# Nanobody design against a Natronococcus DUF7344 protein

The target is a DUF7344 domain-containing protein from Natronococcus.

Target sequence: MGSENYTVSVSHRSDEILSSLSNTQRRRVMLYLQQEGPASKSEIAHQLITWKYDSHSDEISDKAVKRVKMNLHHKHLPELKDAGLVEYDRRSEMVLVRDLPELAELCLDHCESADLPS

Starting nanobody, numbered sequentially along the chain: QVQLQESGGGLVQAGGSLRLSCAASERLSDNSYTGWFRQAPGREREFLAQISYDGEKIYYAESVKDRTTISRDNAKNTVYLEMNNLNADDTGIYFCAALVPNPDRPGRKKWYWGQGTQVTVSS

Structure prediction before any mutation:
Amino acid sequence: MGSENYTVSVSHRSDEILSSLSNTQRRRVMLYLQQEGPASKSEIAHQLITWKYDSHSDEISDKAVKRVKMNLHHKHLPELKDAGLVEYDRRSEMVLVRDLPELAELCLDHCESADLPS
Amino acid sequence: QVQLQESGGGLVQAGGSLRLSCAASERLSDNSYTGWFRQAPGREREFLAQISYDGEKIYYAESVKDRTTISRDNAKNTVYLEMNNLNADDTGIYFCAALVPNPDRPGRKKWYWGQGTQVTVSS
């Protein structure tokens, strides 16, 4: 394991982590999982909706939840999985946070007050 | 601080079974999860199974779910992994890990890891 290969690997890993966490919804997914532990895609979707609409909108419909679930399924969870931050079993639709690298924890810590309602 | 101790590793024949134990040094939080991971030489660590404190939420990696069982005995602070029909690809170091509420970061959880136990599957 040469120093040149290590340096390139570290740079690519940081890019993957930062790219995966450059989106508010993906950071919210991670914060939710850090708080609750394993959760279904449906549970995550409901929480994302709740945070978006400040938890008291009668306008949270089944269709809005379905749209968020599709976005999680096709975009956010694959990106988080590809970055190594979650395990996502598509058949059971269950999501688990992995052991997070320090960079990911720092990003989530830094952004938490802006990402979550007070 | 939580300490985890794996036991039950060793040499196993192909087609055989393993049964691992993970003893925690203290009672874990009701909001904790305990799981098993493994690492084969030259490969990244791989998730195998995870169980909630009350046993109501159980997760298995798809690649092993058909031959793997995780269980717990909270009176003994112990979590078990049983895996059947072993083959050479199952050789590696098996780690117990617990995801436990972090007292220094409210609302967050922290992983605690055991030192691992070697499992070697011979042909």
């Amino acid at each position: 394991m040469g120093s040149e290969n290590y340096t390139v690997s570290v740079s690519h890993r940081s890019d993957e982590i930062l790219s995966s966490l450059s989106n508010t919804q993906r950071r919210r997914v991670m914060l939710y999982l850090q708080q609750e532990g394993p959760a279904s895609k449906s549970e995550i979707a409901h929480q994302l909706i709740t945070w978006k609409y400040d938890s008291h909108s009668d306008e949270i419909s089944d269709k809005a939840v379905k749209r968020v679930k599709m976005n999680l399924h096709h975009k956010h969870l694959p990106e988080l999985k590809d970055a190594g931050l979650v395990e996502y079993d598509r058949r059971s639709e269950m999501v688990l946070v992995r052991d997070l690298p320090e960079l990911a924890e720092l990003c989530l810590d830094h952004c938490e007050s802006a990402d979550l309602p007070s | 601080q939580v300490q985890l101790q794996e036991s039950g590793g060793g040499l196993v024949q192909a087609g055989g079974s393993l049964r691992l134990s993970c003893a925690a040094s203290e009672r874990l939080s009701d909001n904790s999860y305990t799981g098993w991971f493994r690492q084969a030489p030259g490969r990244e660590r791989e998730f195998l199974a995870q169980i909630s404190y009350d046993g109501e939420k159980i997760y298995y990696a798809e690649s092993v779910k058909d031959r793997t069982t995780i269980s717990r005995d909270n009176a003994k602070n112990t979590v078990y992994l049983e895996m059947n029909n072993l083959n050479a690809d199952d050789t590696g170091i098996y780690f117990c890990a617990a995801l436990v509420p972090n007292p220094d970061r409210p609302g967050r959880k922290k992983w605690y890891w055991g030192q691992g136990t070697q499992v070697t599957v011979s042909s």

All structures and binding effects described here are predicted by computation, not measured in a laboratory.

## Round 1: Y33I/R108N

In the starting binder, Y33 in CDR1 grazes target E36, while R108 in CDR3 rests against target Q34 and forms salt bridges with D109 and E112. With both mutated, the modelled interface is essentially unchanged in quality, so the starting design remains the current lead.

N108 loses the salt bridges, but I33 packs against target E36 and binder K109 gains a hydrogen bond to the target's Q35 backbone. Gains and losses may cancel.

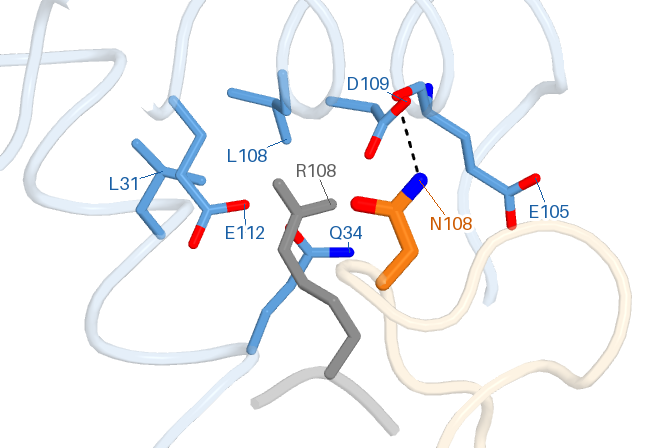
R108N, with the old side chain gray, the new one orange and target residues, including Q34, D109 and E112, blue. Here and below, any dashes link polar atoms that lie close in one sampled model; the text counts only contacts that most of the models share.

## Round 2: Y53W/K109I

Y53 in CDR2 has no stable contact, and K109 in CDR3 only brushes target Q34, Q35 and E36. The pair is predicted to weaken binding and is dropped.

The variant cannot be placed reliably on the target. Isoleucine may suit that polar helix end poorly, though the tryptophan could also be responsible.

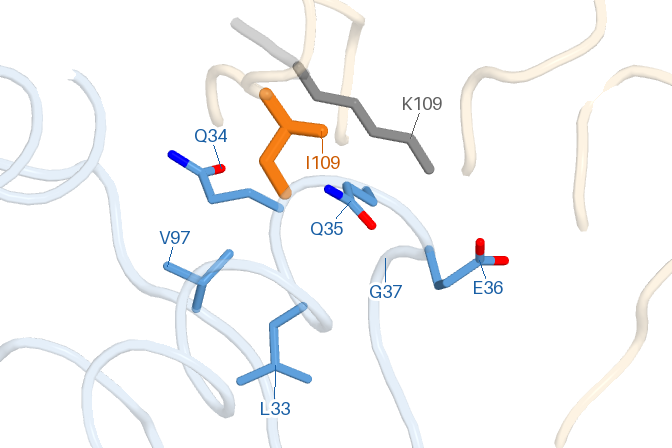
K109I beside target Q34, Q35 and E36.

## Round 3: Y59F/G107S

Y59 in CDR2 lies against target M94, and G107 in CDR3 skims target Q34 and Q35. The modelled interface improves, making this the current lead.

F59 packs against both target P38 and M94, a nonpolar patch that may prefer a ring without a hydroxyl. S107 still makes little contact, but binder R105 adds a salt bridge to target E112, and binder K109 hydrogen-bonds to the target backbone at Q34 and Q35. Either mutation could account for the gain.

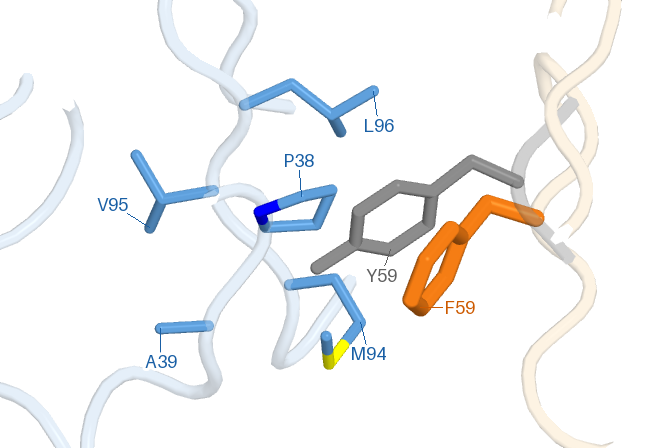
Y59F with target P38, M94 and L96.

## Round 4: L99A

L99 in CDR3 lightly touches target G37, P38 and V97. With alanine there, the nanobody is less likely to bind, by the model, and leucine stays.

A99 makes no lasting contact, and binder K109 loses its backbone bond to target Q34. New contacts from binder K57 and F59 do not compensate, suggesting that bulk at position 99 helps seat CDR3.

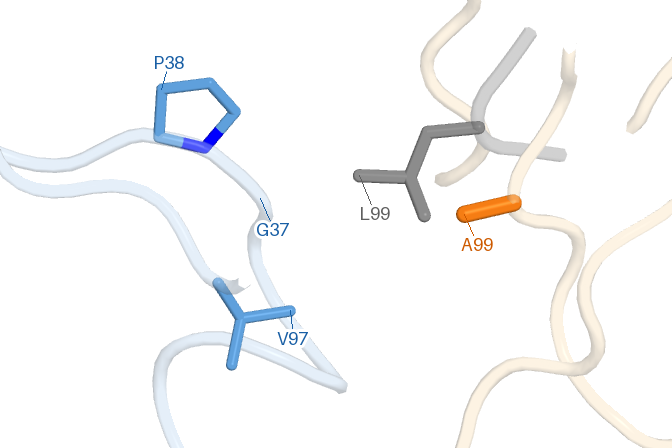
L99A facing target G37, P38 and V97.

## Round 5: F59L/K109E

Binder F59 covers target P38 and M94, while K109 hydrogen-bonds to the target backbone from Q34 to E36. The modelled interface deteriorates sharply, and the current lead stands.

No dependable pose emerges. Backbone carbonyls at a helix end generally favor a positive charge, so glutamate may be repelled there, especially beside target E36. Losing the aromatic ring may add to the cost.

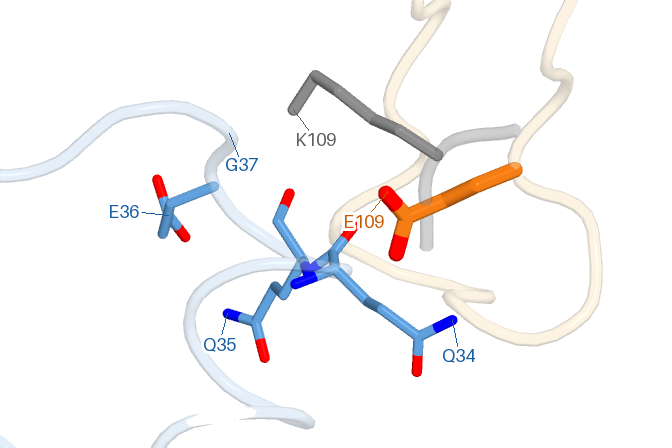
K109E overlaid on the earlier pose, near target Q34, Q35 and E36.

## Round 6: R108I/K109R

Binder R108 pairs with target D109 and E112, and its neighbor K109 holds the target backbone at Q34 to E36. These mutations are predicted to weaken binding greatly and are discarded.

The new contacts are uncertain. Isoleucine cannot form salt bridges, and arginine, although still positive, may fit the lysine's site poorly.

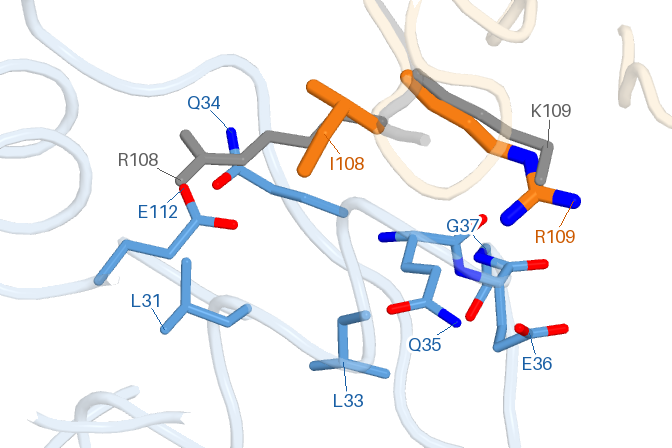
R108I/K109R overlaid on the earlier pose, with target Q34, E36 and E112.

## Round 7: R108Y/K109G

The same CDR3 pair changes: R108, which bridges to target D109 and E112, and K109, which bonds to the target's helix end. By the model, this variant is far less likely to bind, and it is not kept.

It finds no convincing placement. Removing two positive charges near acidic residues is a plausible cause, and glycine may also loosen the loop.

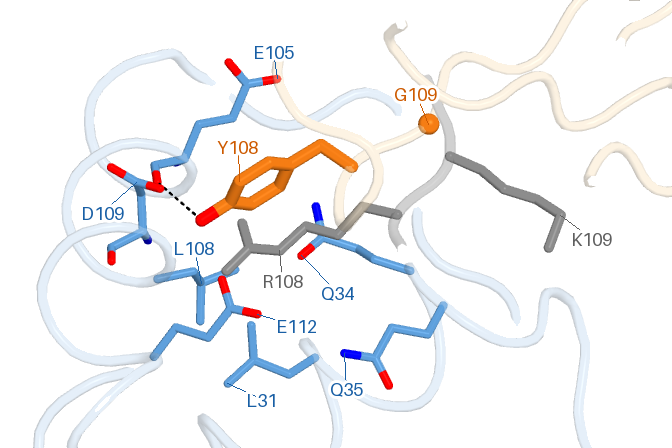
R108Y/K109G with target Q34, Q35, D109 and E112.

## Round 8: Y33N/R105G

In the current lead, Y33 sits against target G37 and P38, and R105 in CDR3 forms salt bridges with target D109 and E112. The modelled interface deteriorates, so neither mutation carries forward.

Without a reliable pose, the cause is open: it could be the lost ring packing, the lost charge pairing or both.

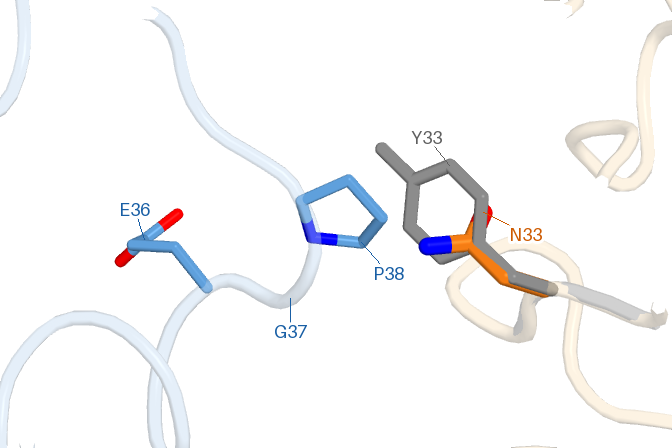
Y33N overlaid on the earlier pose, beside target E36, G37 and P38.

## Round 9: F59D/R105D

Binder F59 contacts target P38 and M94, and R105 pairs with target D109 and E112. Two aspartates here are predicted to weaken binding severely, and the current lead is retained.

The model settles on no clear arrangement. Both changes look chemically costly, since one puts charge on a nonpolar patch and the other sets an acid opposite acids.

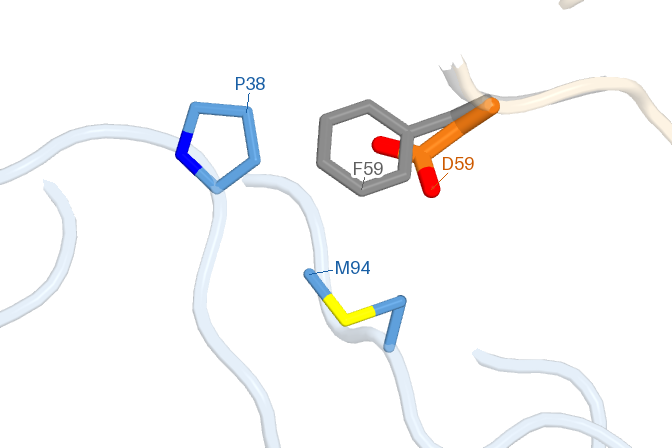
F59D overlaid on the earlier pose, against target P38 and M94.

## Round 10: S107G/K109V

Binder S107 grazes target Q34 and Q35, whose backbone binder K109 engages. The modelled interface deteriorates markedly, and the variant is set aside.

Its placement is unresolved. Valine's side chain cannot donate hydrogen bonds, which may explain the loss, although restoring glycine could matter too.

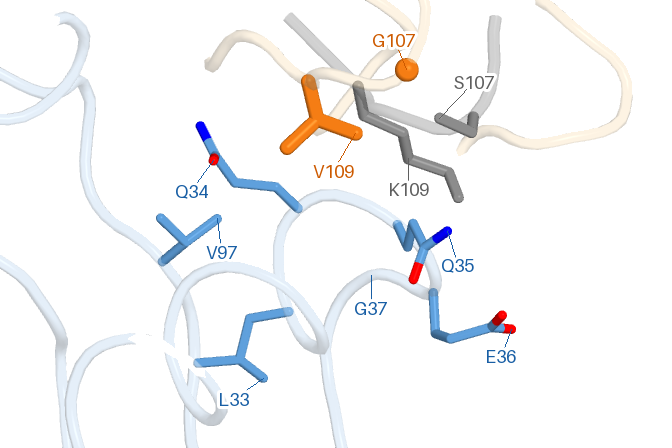
S107G/K109V near target Q34, Q35 and E36.

## Round 11: L99E/W111F

Binder L99 brushes target G37, P38 and V97. W111, also in CDR3, hydrogen-bonds to the target's V97 backbone and lies against R98 and D99. The double mutant is much less likely to bind, by the model, and is dropped.

No trustworthy pose results. Glutamate probably suits the largely nonpolar site poorly, and phenylalanine lacks tryptophan's hydrogen-bond donor.

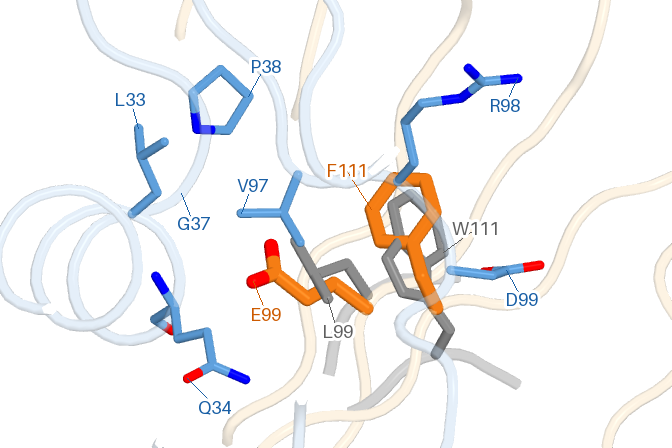
L99E/W111F with target G37, P38, V97 and R98.

## Round 12: F59Y/K109V

Binder F59, on target P38 and M94, reverts to tyrosine, while K109, bonded to the target's helix end, becomes valine. This is predicted to weaken binding substantially, so the current lead holds.

Contacts cannot be assigned with confidence. A second large loss with K109V points toward the lysine, but each of these variants also undoes part of round 3.

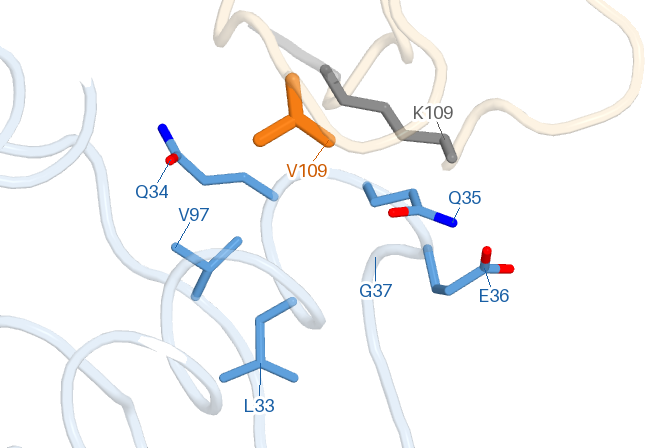
K109V overlaid on the earlier pose, beside target Q34, Q35 and E36.

## Round 13: Y33L/L99F

Binder Y33 rests on target G37 and P38, while L99 only just reaches those residues and target V97. The modelled interface improves, and both mutations enter the current lead.

The pose shifts. F99 packs against target Q34, G37 and V97, L33 makes only glancing contact, and framework F37 replaces F47 against target L96. The larger ring plausibly fills space that leucine leaves open, though L33 may contribute.

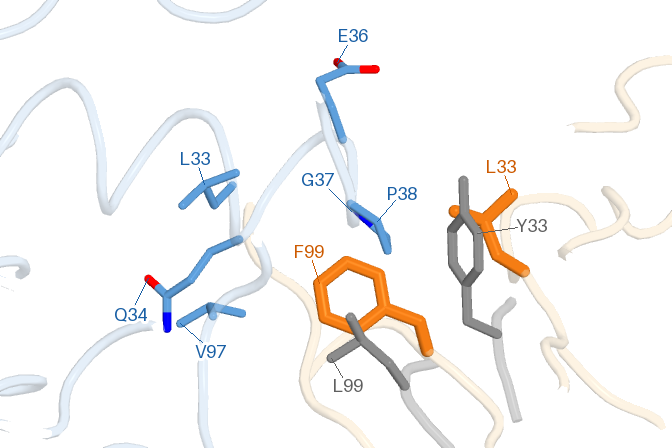
Y33L/L99F among target Q34, G37, P38 and V97.

## Round 14: W111Y

Binder W111 now lies against target P38, L96 and V97 and hydrogen-bonds to the V97 backbone. Tyrosine is predicted to strengthen binding and joins the current lead.

Y111 keeps that bond and packs along target V97, R98 and D99. As the pose shifts, framework W113 bonds to target D99, and binder R38 and R43 no longer crowd the like-charged target R91. A smaller ring that retains a donor may let the nanobody settle better.

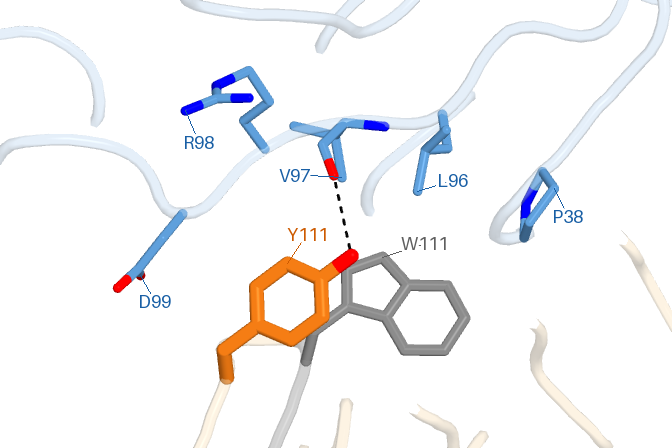
W111Y alongside target V97, R98 and D99.

## Round 15: Q50L/D104R

Q50 in CDR2 touches target P38, and D104 in CDR3 has no persistent contact. The modelled interface deteriorates steeply, and neither mutation is kept.

L50 still meets target P38 and R104 finds no partner, but the pose moves, separating binder F47, F59 and F99 from target L96, P38 and Q34, respectively. The contacts do not reveal which mutation drives this.

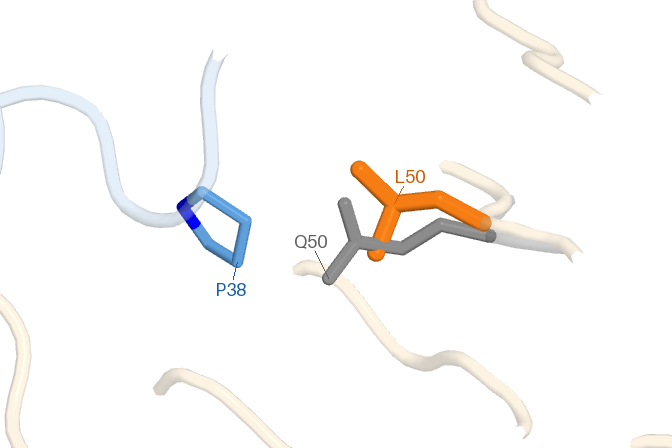
Q50L beside target P38, with the old binder overlaid on the new pose.

## Round 16: D30S/F99L

D30 in CDR1 has no regular target partner, whereas binder F99 packs against target Q34, G37 and V97. By the model, the variant is far less likely to bind, so the current lead stays.

L99 only skims its site, and binder Y111 loses its bond to target V97. The missing ring is the likelier cause, although D30S is not tested alone.

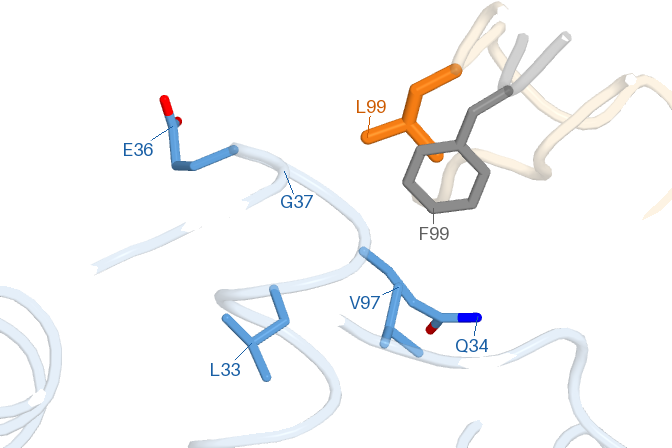
F99L with target L33, Q34, G37 and V97.

## Round 17: F99L/D104R

Binder F99, seated on target Q34, G37 and V97, changes together with D104, which lacks a stable contact. The combination is predicted to weaken binding greatly and is discarded.

In a shifted pose, L99 merely grazes target G37, and R104 remains unpaired. This again suggests a need for the ring, but D104R also accompanies the loss in round 15 and may act indirectly.

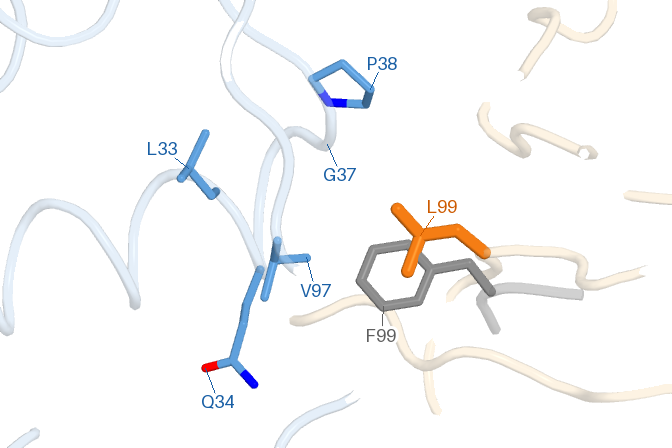
F99L near target G37, P38 and V97.

## Round 18: R105Q/K109V

Binder R105 forms a salt bridge with target D109, and K109 bonds to the target backbone at Q34 and Q35. The modelled interface deteriorates heavily, leaving the current lead in place.

No credible pose is found, perhaps because CDR3 loses two positively charged anchors at once.

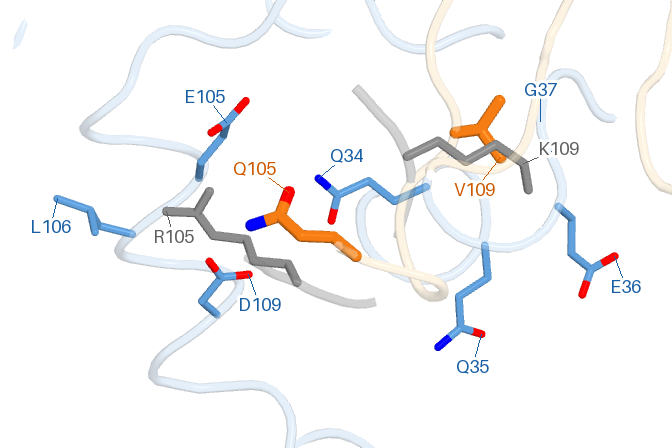
R105Q/K109V with target Q34, Q35 and D109.

## The resulting design

The best design is the round 14 variant, carrying Y33L/Y59F/L99F/G107S/W111Y. By the model, it is far more likely to bind than the starting nanobody, although confidence in its interface is moderate.

Final sequence: QVQLQESGGGLVQAGGSLRLSCAASERLSDNSLTGWFRQAPGREREFLAQISYDGEKIFYAESVKDRTTISRDNAKNTVYLEMNNLNADDTGIYFCAAFVPNPDRPSRKKYYWGQGTQVTVSS

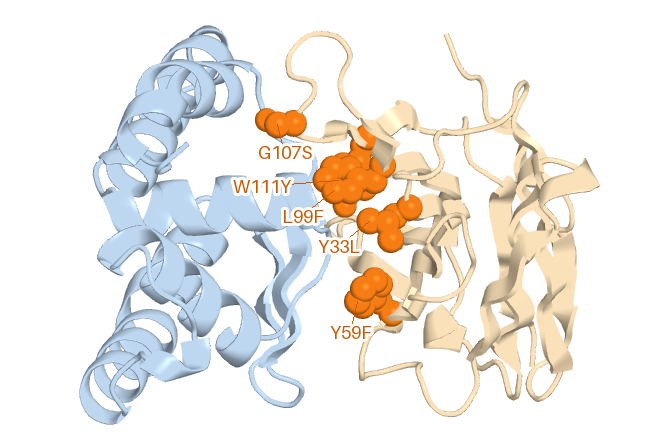
The final complex, with the target pale blue, the binder pale orange and side chains that differ from the start as orange spheres.

## What this target wants from a binder

The predictions favor aromatic packing at the center: binder F59 on target P38 and M94, and binder F99 on target Q34, G37 and V97, supported by framework F37 and F47 on target L96. At binder position 111, they favor a ring that can hydrogen-bond to the target's V97 backbone. Tyrosine there is the only gain traced to a single mutation.

They also favor a positive CDR3, with R105 and R108 facing the target's acidic helix at E105, D109 and E112, and K109 bonding to the target backbone at Q34 and Q35. Every variant replacing binder K109 fares worse, even with arginine, though each carries a second mutation. Binder R108 appears more replaceable, since Y33I/R108N is tolerated.

The predictions argue against shrinking binder position 99 and, on the evidence of paired mutations, against replacing R105 or K109, introducing D104R, or placing acids at binder positions 59, 99, 105 or 109.